Researcher: The target is a DUF3775 domain-containing protein from Boseongicola sp., possibly just one domain of it, and the binder is a nanobody, numbered sequentially along its chain.

Target: MLDISTGKIVRVIFLSREYGPESTHLTDYISGLNEDEQIGLVALMWVGRETFGADELAEAKQTAREEATAPTEQYLSGIPSLAEYLEDGLDALGIDVADAEDHM

Starting design: QVQLVETGGGLVQPGGSLRLSCTASGFTSGKRAMTWYRQAPGKQRELVAVIIRDSTTINYTDSVRGRFTISRDNTKNMVYLQMNSLKPEDTAVYYCNVIYSNSWGQGTQVTVSS

Modelled complex:
Amino acid sequence: MLDISTGKIVRVIFLSREYGPESTHLTDYISGLNEDEQIGLVALMWVGRETFGADELAEAKQTAREEATAPTEQYLSGIPSLAEYLEDGLDALGIDVADAEDHM
Amino acid sequence: QVQLVETGGGLVQPGGSLRLSCTASGFTSGKRAMTWYRQAPGKQRELVAVIIRDSTTINYTDSVRGRFTISRDNTKNMVYLQMNSLKPEDTAVYYCNVIYSNSWGQGTQVTVSS
Repeated sequence: MLDISTGKIVRVIFLSREYGPESTHLTDYISGLNEDEQIGLVALMWVGRETFGADELAEAKQTAREEATAPTEQYLSGIPSLAEYLEDGLDALGIDVADAEDHM
Repeated sequence: QVQLVETGGGLVQPGGSLRLSCTASGFTSGKRAMTWYRQAPGKQRELVAVIIRDSTTINYTDSVRGRFTISRDNTKNMVYLQMNSLKPEDTAVYYCNVIYSNSWGQGTQVTVSS
């Protein structure tokens, strides 16, 4: 379980594409998420980047919690393909985002 | 300051082997999840391998699985990538890093050409 809603993930994808990496729009939004949501976002990106398999989501979340040496918004906003990795992660987990994008 | 220096690249023929080394300073790499990435000209940097602390989990991208082996020597604070059965498609600059980082060193060039 990601511990972050699909709607919030879609918002991160949108902000990353619309404003680019390291934008204050992206970093402010991520910094406002709670710790579990931020961990879920990192783990999802790692699944999308194939650092972990889709069946290893729990280990990815534990690794994100243990390895964090910088604020999550600082780490994620520095990833140029963040939006694509998050989308690939959702695909790997079988999560449909079409309805979330329609409702904002 | 955390620093990672990649060495061991070079020119090899298809089917050849190289061993890349990653020397860590400013931290203990054996306590961290460590990665190898590569970037070919005009392409995005892509994951090659990851080794989680305690070496209990090791993952590889599909294109290198069975040919490359990530390992570490904690007494030397080093991480390695053994690359066998090299193909022209493996030509890239190779980088090591901790898993939770966007800061990259200069990398080491691997060129596979006949």

How does the design sit?

Modeller: All structures and binding effects here are computed, not measured, and may be mistaken. In CDR3, I99 and Y100 rest against the target's W46, Y75 and their neighbours. R32 in CDR1 and R53 in CDR2 form salt bridges with the target's E67 and E66, respectively, while CDR2's I52 lies against target F52. From the framework, Y37 and Q44 hydrogen-bond to target R49 and S81.

Researcher: The first step swaps I99E and Y100T. Both old residues touch the target's W46, E67 and Y75. Does the variant gain or lose affinity?

Modeller: It is predicted to lose a great deal, and no reliable pose emerges. A charge and a small polar group probably suit this aromatic surface poorly, though the two effects can't be separated. The starting design remains the current lead.

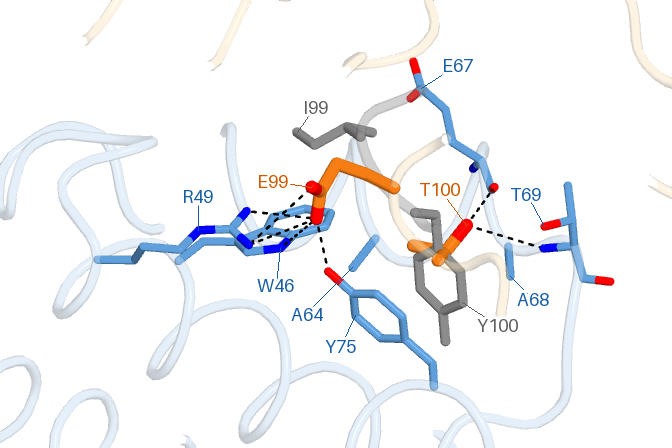
Y100T and I99E near target W46, E67 and Y75, with old side chains gray, new ones orange and target residues blue. These views use one predicted model apiece and draw its polar contacts as dashes; the discussion ignores those that don't recur across predictions.

Researcher: In CDR1, A33 leans on target E67 and hydrogen-bonds to it through the backbone. What happens to binding with A33G?

Modeller: It likely goes up, making this the current lead. Glycine keeps the backbone bond and gives up the packing. Extra flexibility might help, but the contacts don't explain the gain.

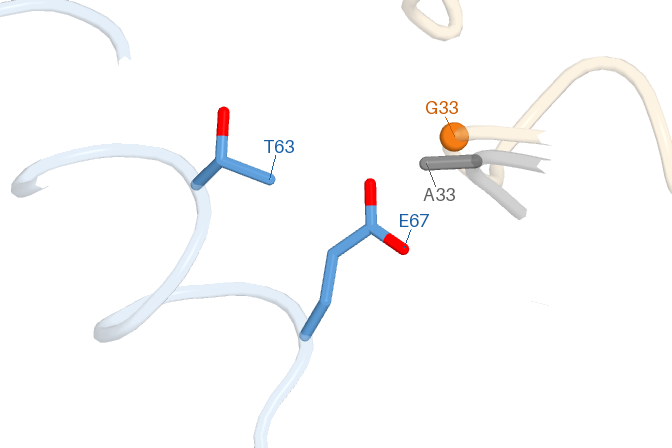
A33G beside target T63 and E67.

Researcher: Next come R32Y, I52K, R53K and I99L. The arginines pair with target E67 and E66, I52 touches target F52, and I99 sits against target W46, T51 and F52, among others. What does this do to affinity?

Modeller: It raises predicted affinity, and all four swaps carry forward. Y32 lies against target E67 and T69, and L99 keeps W46 and T51. K52 still touches the target's F52 and adds salt bridges to E56 and E59, while K53 pairs with both E66 and E67. Lysines plausibly suit these acidic patches, but no single swap can take the credit.

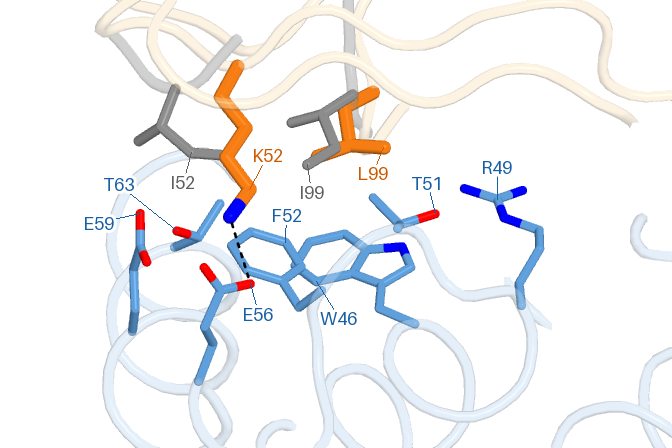
I99L and I52K among target W46, T51, F52, E56 and E59.

Researcher: G33 holds target E67 by a backbone bond, and I58 in CDR2 has no lasting target contact. Will the target be bound less tightly after G33S and I58T?

Modeller: No, more tightly in the model, so both join the current lead. S33 adds a side-chain hydrogen bond to target E67, while T58 stays out of contact. The framework's Q44 also bonds to target S81 here. Either swap could be responsible.

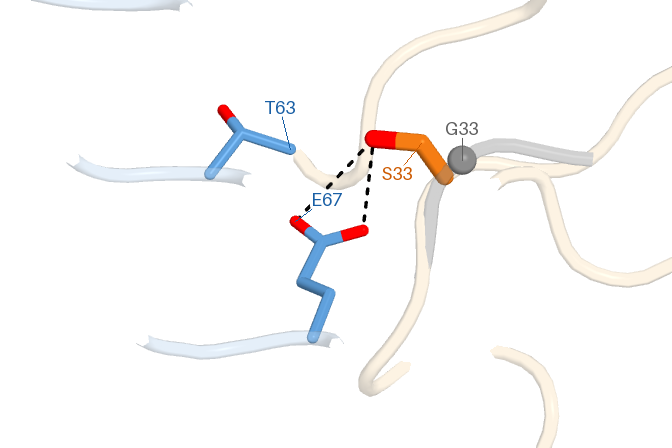
G33S beside target T63 and E67.

Researcher: L99 rests on target W46, T51 and F52, with a backbone bond to Y75. After L99Y, does binding go down?

Modeller: Yes, predicted binding drops sharply. Tyrosine keeps those contacts and adds target T63, but the framework's Y37 and Q44 lose their hydrogen bonds to target R49 and S81. The larger ring may shift the whole nanobody.

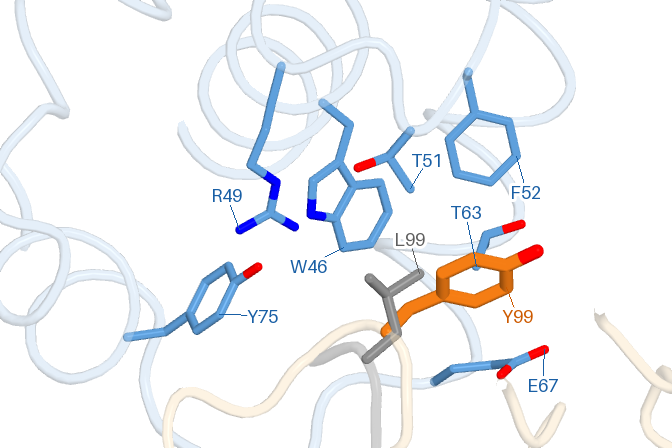
L99Y among target W46, T51, F52 and T63.

Researcher: Now S33R, K53Q, V98N and Y100H. S33 and K53 engage target E67, which V98 in CDR3 only grazes, and Y100 spans target V42, W46, A64 and Y75. Is affinity gained or lost?

Modeller: Much is lost in the prediction, with no dependable pose. Removing K53's charge, shrinking the ring at 100 or crowding position 33 could each contribute.

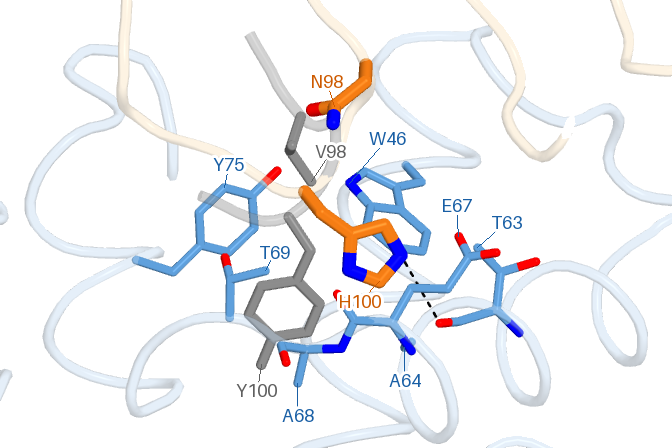
Y100H and V98N near target W46, E67, T69 and Y75.

Researcher: Take S29I, K52L, S55G and Y100S. Neither serine holds a steady target contact, K52 pairs with target E56 and E59, and Y100 covers the patch around target W46. What happens to binding?

Modeller: It likely falls a long way. L52 touches target F52 and E59 without salt bridges, and S100 keeps only hydrogen bonds to target E67 and T69. I29 and G55 make no steady contact, so the lost charge and ring are the likelier causes.

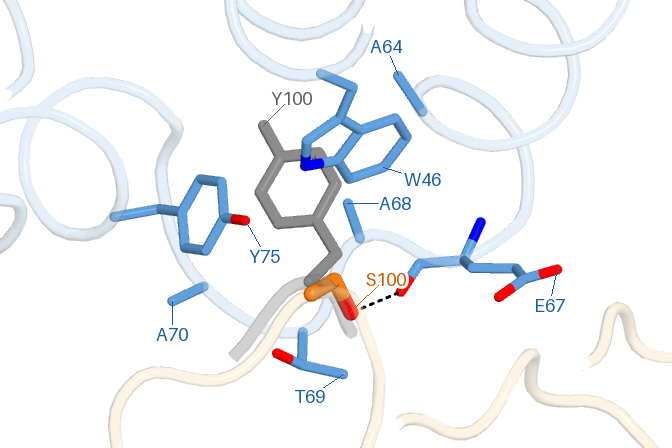
Y100S near target W46, E67, T69 and Y75.

Researcher: Y32 and S33 contact target E67, L99 touches target W46, and N102 in CDR3 rests on target A70 and Q74. What do Y32F, S33R, L99Y and N102T do to affinity?

Modeller: They reduce it greatly in the model, leaving no trustworthy pose. L99Y is already costly alone, so this says little about the other swaps.

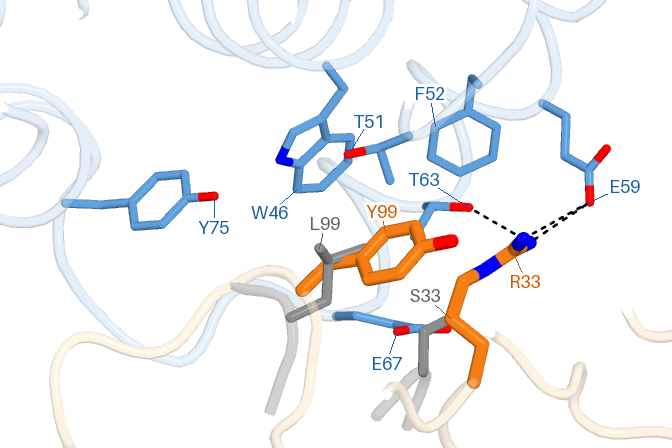
L99Y and S33R near target W46, F52, T63 and E67.

Researcher: K53 bridges target E66 and E67, while S101 in CDR3 brushes target T69 and Y75. Will the target be held less tightly after K53T and S101F?

Modeller: Yes, far less tightly, by prediction. T53 hardly reaches target E67, and F101 makes no more contact than serine. Y100 also loses its backbone-to-backbone bond with target T69. The missing salt bridges are a plausible cause, though the phenylalanine may contribute.

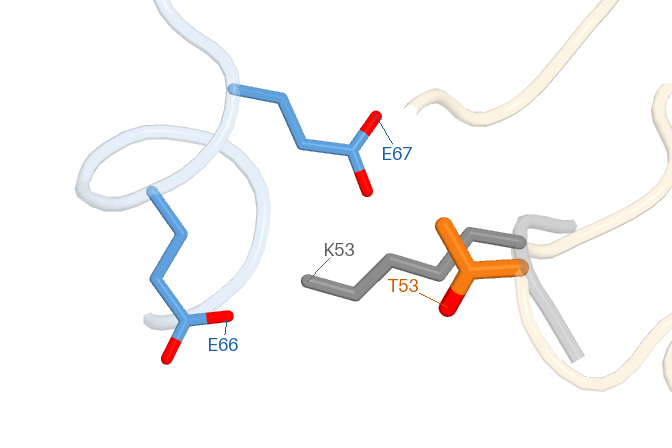
K53T beside target E66 and E67.

Researcher: S33 bonds to target E67 through both backbone and side chain. After S33A, does binding go down?

Modeller: No, it is predicted to stay about level, and the current lead keeps serine. Alanine retains only the backbone bond, so the hydroxyl seems to add little. That also cautions against crediting it for the earlier gain alongside I58T.

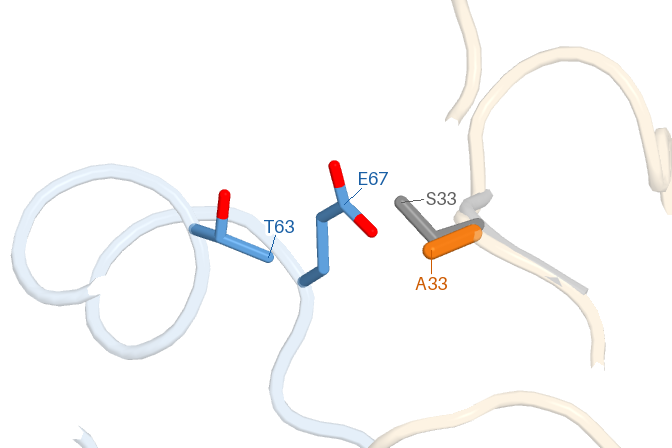
S33A beside target T63 and E67.

Researcher: Consider K53W alone, replacing the lysine paired with target E66 and E67. Does it gain or lose affinity?

Modeller: It loses heavily in the prediction. Tryptophan only skims target E67, and the binder's Y32 slips off that residue too. As with threonine, a neutral side chain apparently can't replace a positive charge facing these glutamates.

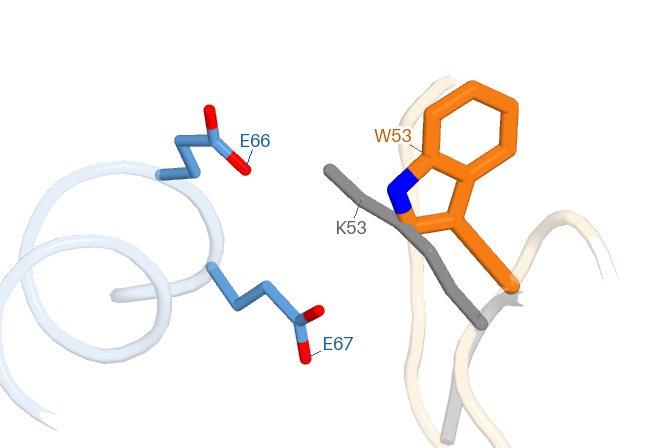
K53W beside target E66 and E67.

Researcher: K52 lies on target F52 and pairs with E56 and E59. What happens to binding with K52L alone?

Modeller: It likely goes down steeply. Leucine packs against target F52 and E59, but both salt bridges vanish, as does K53's bridge to target E67. The lysine's carbon chain seems to suit the aromatic ring while its tip serves the acids, and leucine can do only the first job.

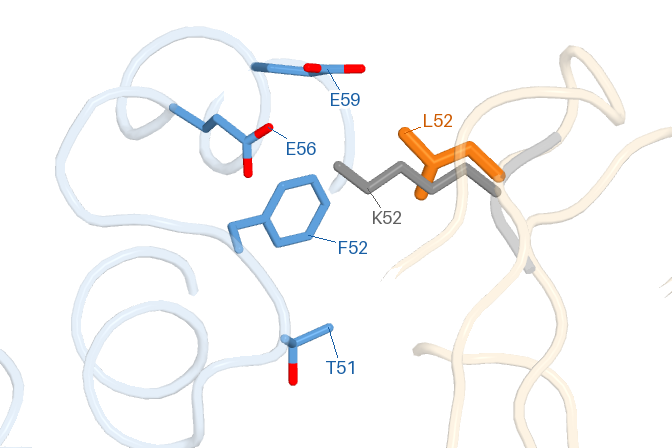
K52L near target F52, E56 and E59.

Researcher: Both K52 and L99 touch target F52, with K52 also reaching E56 and E59, and L99 reaching W46 and T51. What do K52F and L99G do to affinity?

Modeller: They cut predicted affinity severely, and the model finds no convincing pose. One removes a charge and the other a hydrophobic side chain, and either might be enough.

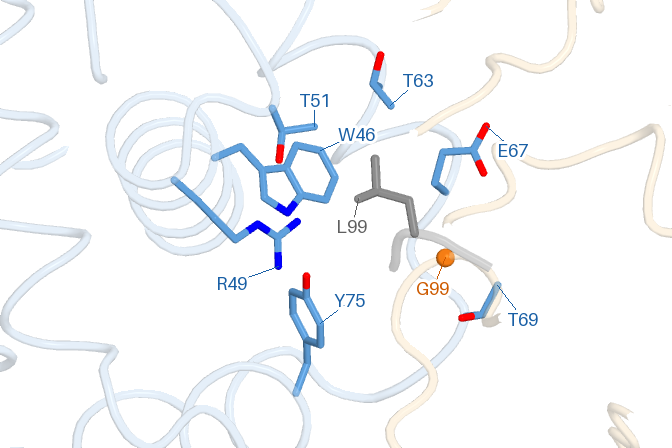
L99G near target W46, T51 and Y75.

Researcher: Y100 contacts target V42, W46, A64, E67, A68 and Y75, and hydrogen-bonds to T69 and T72. Will the target be bound less tightly after Y100T alone?

Modeller: Yes, less tightly in the model. Threonine still touches target W46 and E67 and bonds to E67 and T69, but loses the other packing and the T72 bond. It is probably too short to fill the site.

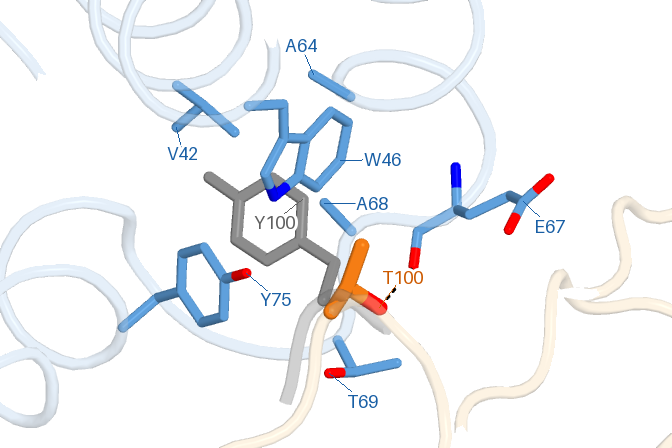
Y100T among target V42, W46, E67, T69 and Y75.

Researcher: Now S29I, K31S, K52L and Y100T. In CDR1, S29 has no steady contact and K31 grazes target E67. K52 pairs with target E56 and E59, and Y100 fills the site beside W46. Does binding go down?

Modeller: Yes, it is predicted to go down. I29 and S31 add no contacts, L52 keeps only target F52, and T100 again covers less than tyrosine. The drop is smaller than for K52L alone, which the contacts don't explain, so these effects don't seem simply to add up.

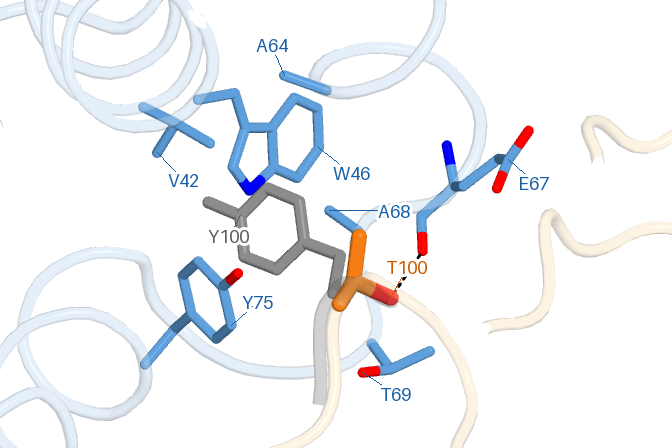
Y100T near target W46, A64, E67 and Y75.

Researcher: What about Y100S alone, replacing the ring that lies between target V42, W46 and Y75? Is affinity gained or lost?

Modeller: It is lost, by prediction. Serine hydrogen-bonds to target E67 and T69 but has none of the packing. Together with threonine, this suggests that polar bonds can't make up for the ring.

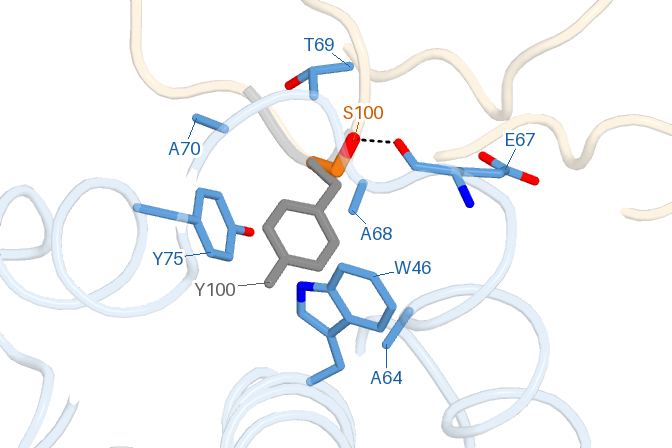
Y100S among target W46, E67, T69 and Y75.

Researcher: Next are S33A, L99W, Y100R and N102Y. S33 bonds to target E67, L99 and Y100 share target W46, and N102 touches target A70 and Q74. What happens to binding?

Modeller: It likely falls drastically, with no credible pose. S33A is about neutral alone, which points toward the CDR3 swaps. Tryptophan may crowd position 99, as tyrosine seems to, but that isn't isolated.

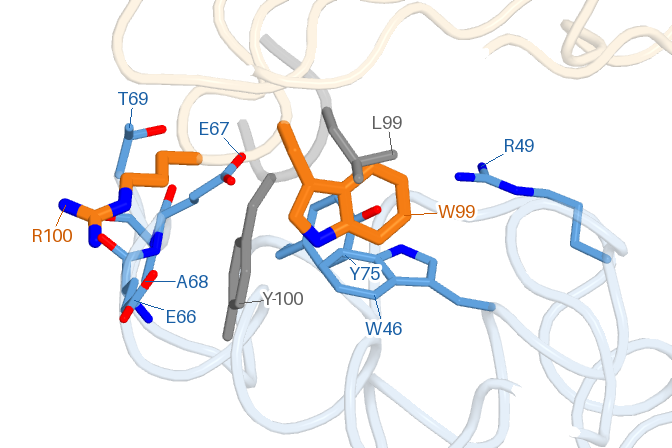
Y100R and L99W, laid onto the earlier design's pose, near target W46, E67 and Y75.

Researcher: Y32 rests on target E67 and T69, and N102 on target A70 and Q74. What do Y32R and N102E do to affinity?

Modeller: They reduce predicted affinity substantially. R32 makes only glancing contact, without the salt bridge it has in the starting design. E102 moves to target Y75, G78 and I79, and K53 loses its bridge to target E67. Either swap could be unsettling the loops.

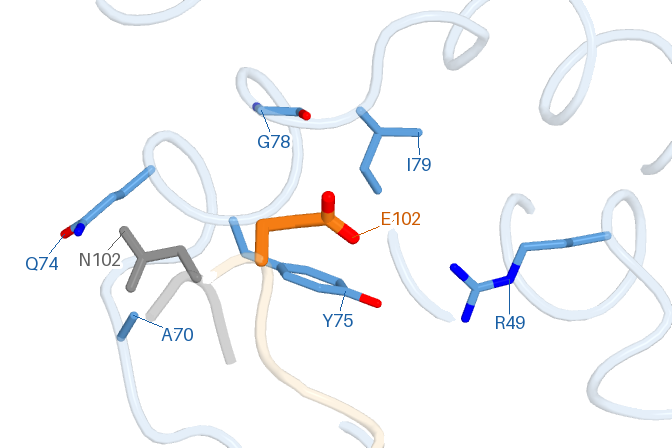
N102E near target A70, Q74, Y75, G78 and I79.

Researcher: V50 in CDR2 touches target T51, as does L99, which also contacts W46 and F52. Will the target be bound less tightly after V50I and L99S?

Modeller: Yes, much less tightly in the prediction, and no pose is well supported. Losing leucine's hydrophobic packing would fit the results with glycine and glutamate at 99, though each of these comes with another swap.

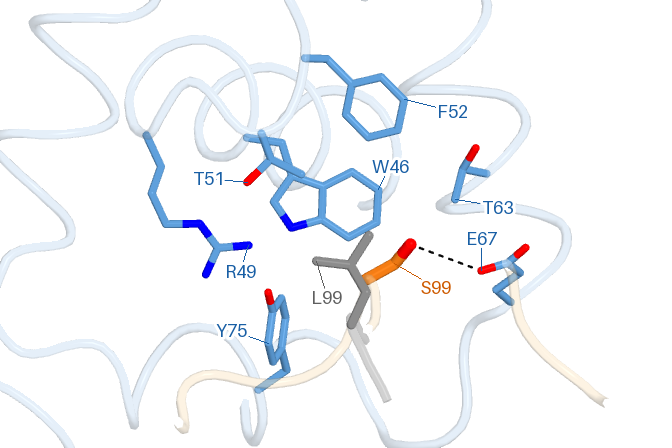
L99S near target W46, T51, F52 and Y75.

Researcher: Which design is best overall?

Modeller: The current lead from the fourth step, carrying R32Y, A33S, I52K, R53K, I58T and I99L. It is predicted to bind far better than the starting design, with a confidently modelled interface.

Final design: QVQLVETGGGLVQPGGSLRLSCTASGFTSGKYSMTWYRQAPGKQRELVAVIKKDSTTTNYTDSVRGRFTISRDNTKNMVYLQMNSLKPEDTAVYYCNVLYSNSWGQGTQVTVSS

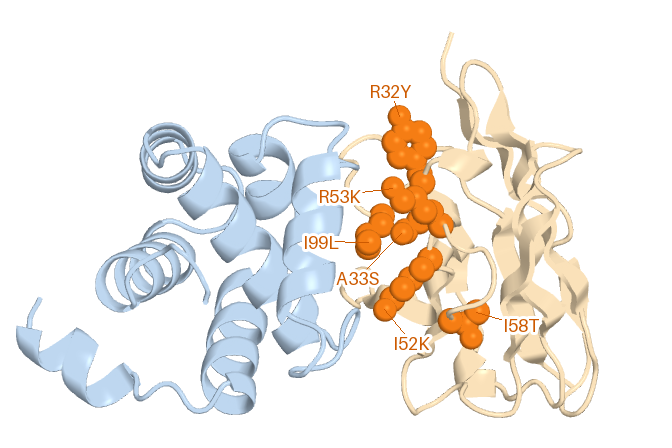
The whole final complex, with the target pale blue, the binder pale orange and side chains that differ from the start as orange spheres.

Researcher: What does this target want from a binder?

Modeller: The predictions favor hydrophobic packing from CDR3 alongside positive charge from CDR2. Position 99 suits a medium aliphatic side chain such as leucine, against target W46, T51 and F52. Position 100 suits tyrosine, whose ring spans target V42, W46 and Y75. Lysine is favored at 52, facing target E56 and E59, and at 53, facing E66 and E67.

In CDR1, a small residue at 33 keeps the backbone bond to target E67, with serine and alanine about equal. Y32 and N102 provide supporting contacts, though neither is changed alone, and the framework's Y37 and Q44 hold target R49 and S81.

The predictions disfavor neutral replacements for either lysine, small polar residues at 100 and tyrosine at 99. With less certainty, since they appear only in combinations, they also argue against arginine at 33 and tiny, acidic or very large residues at 99.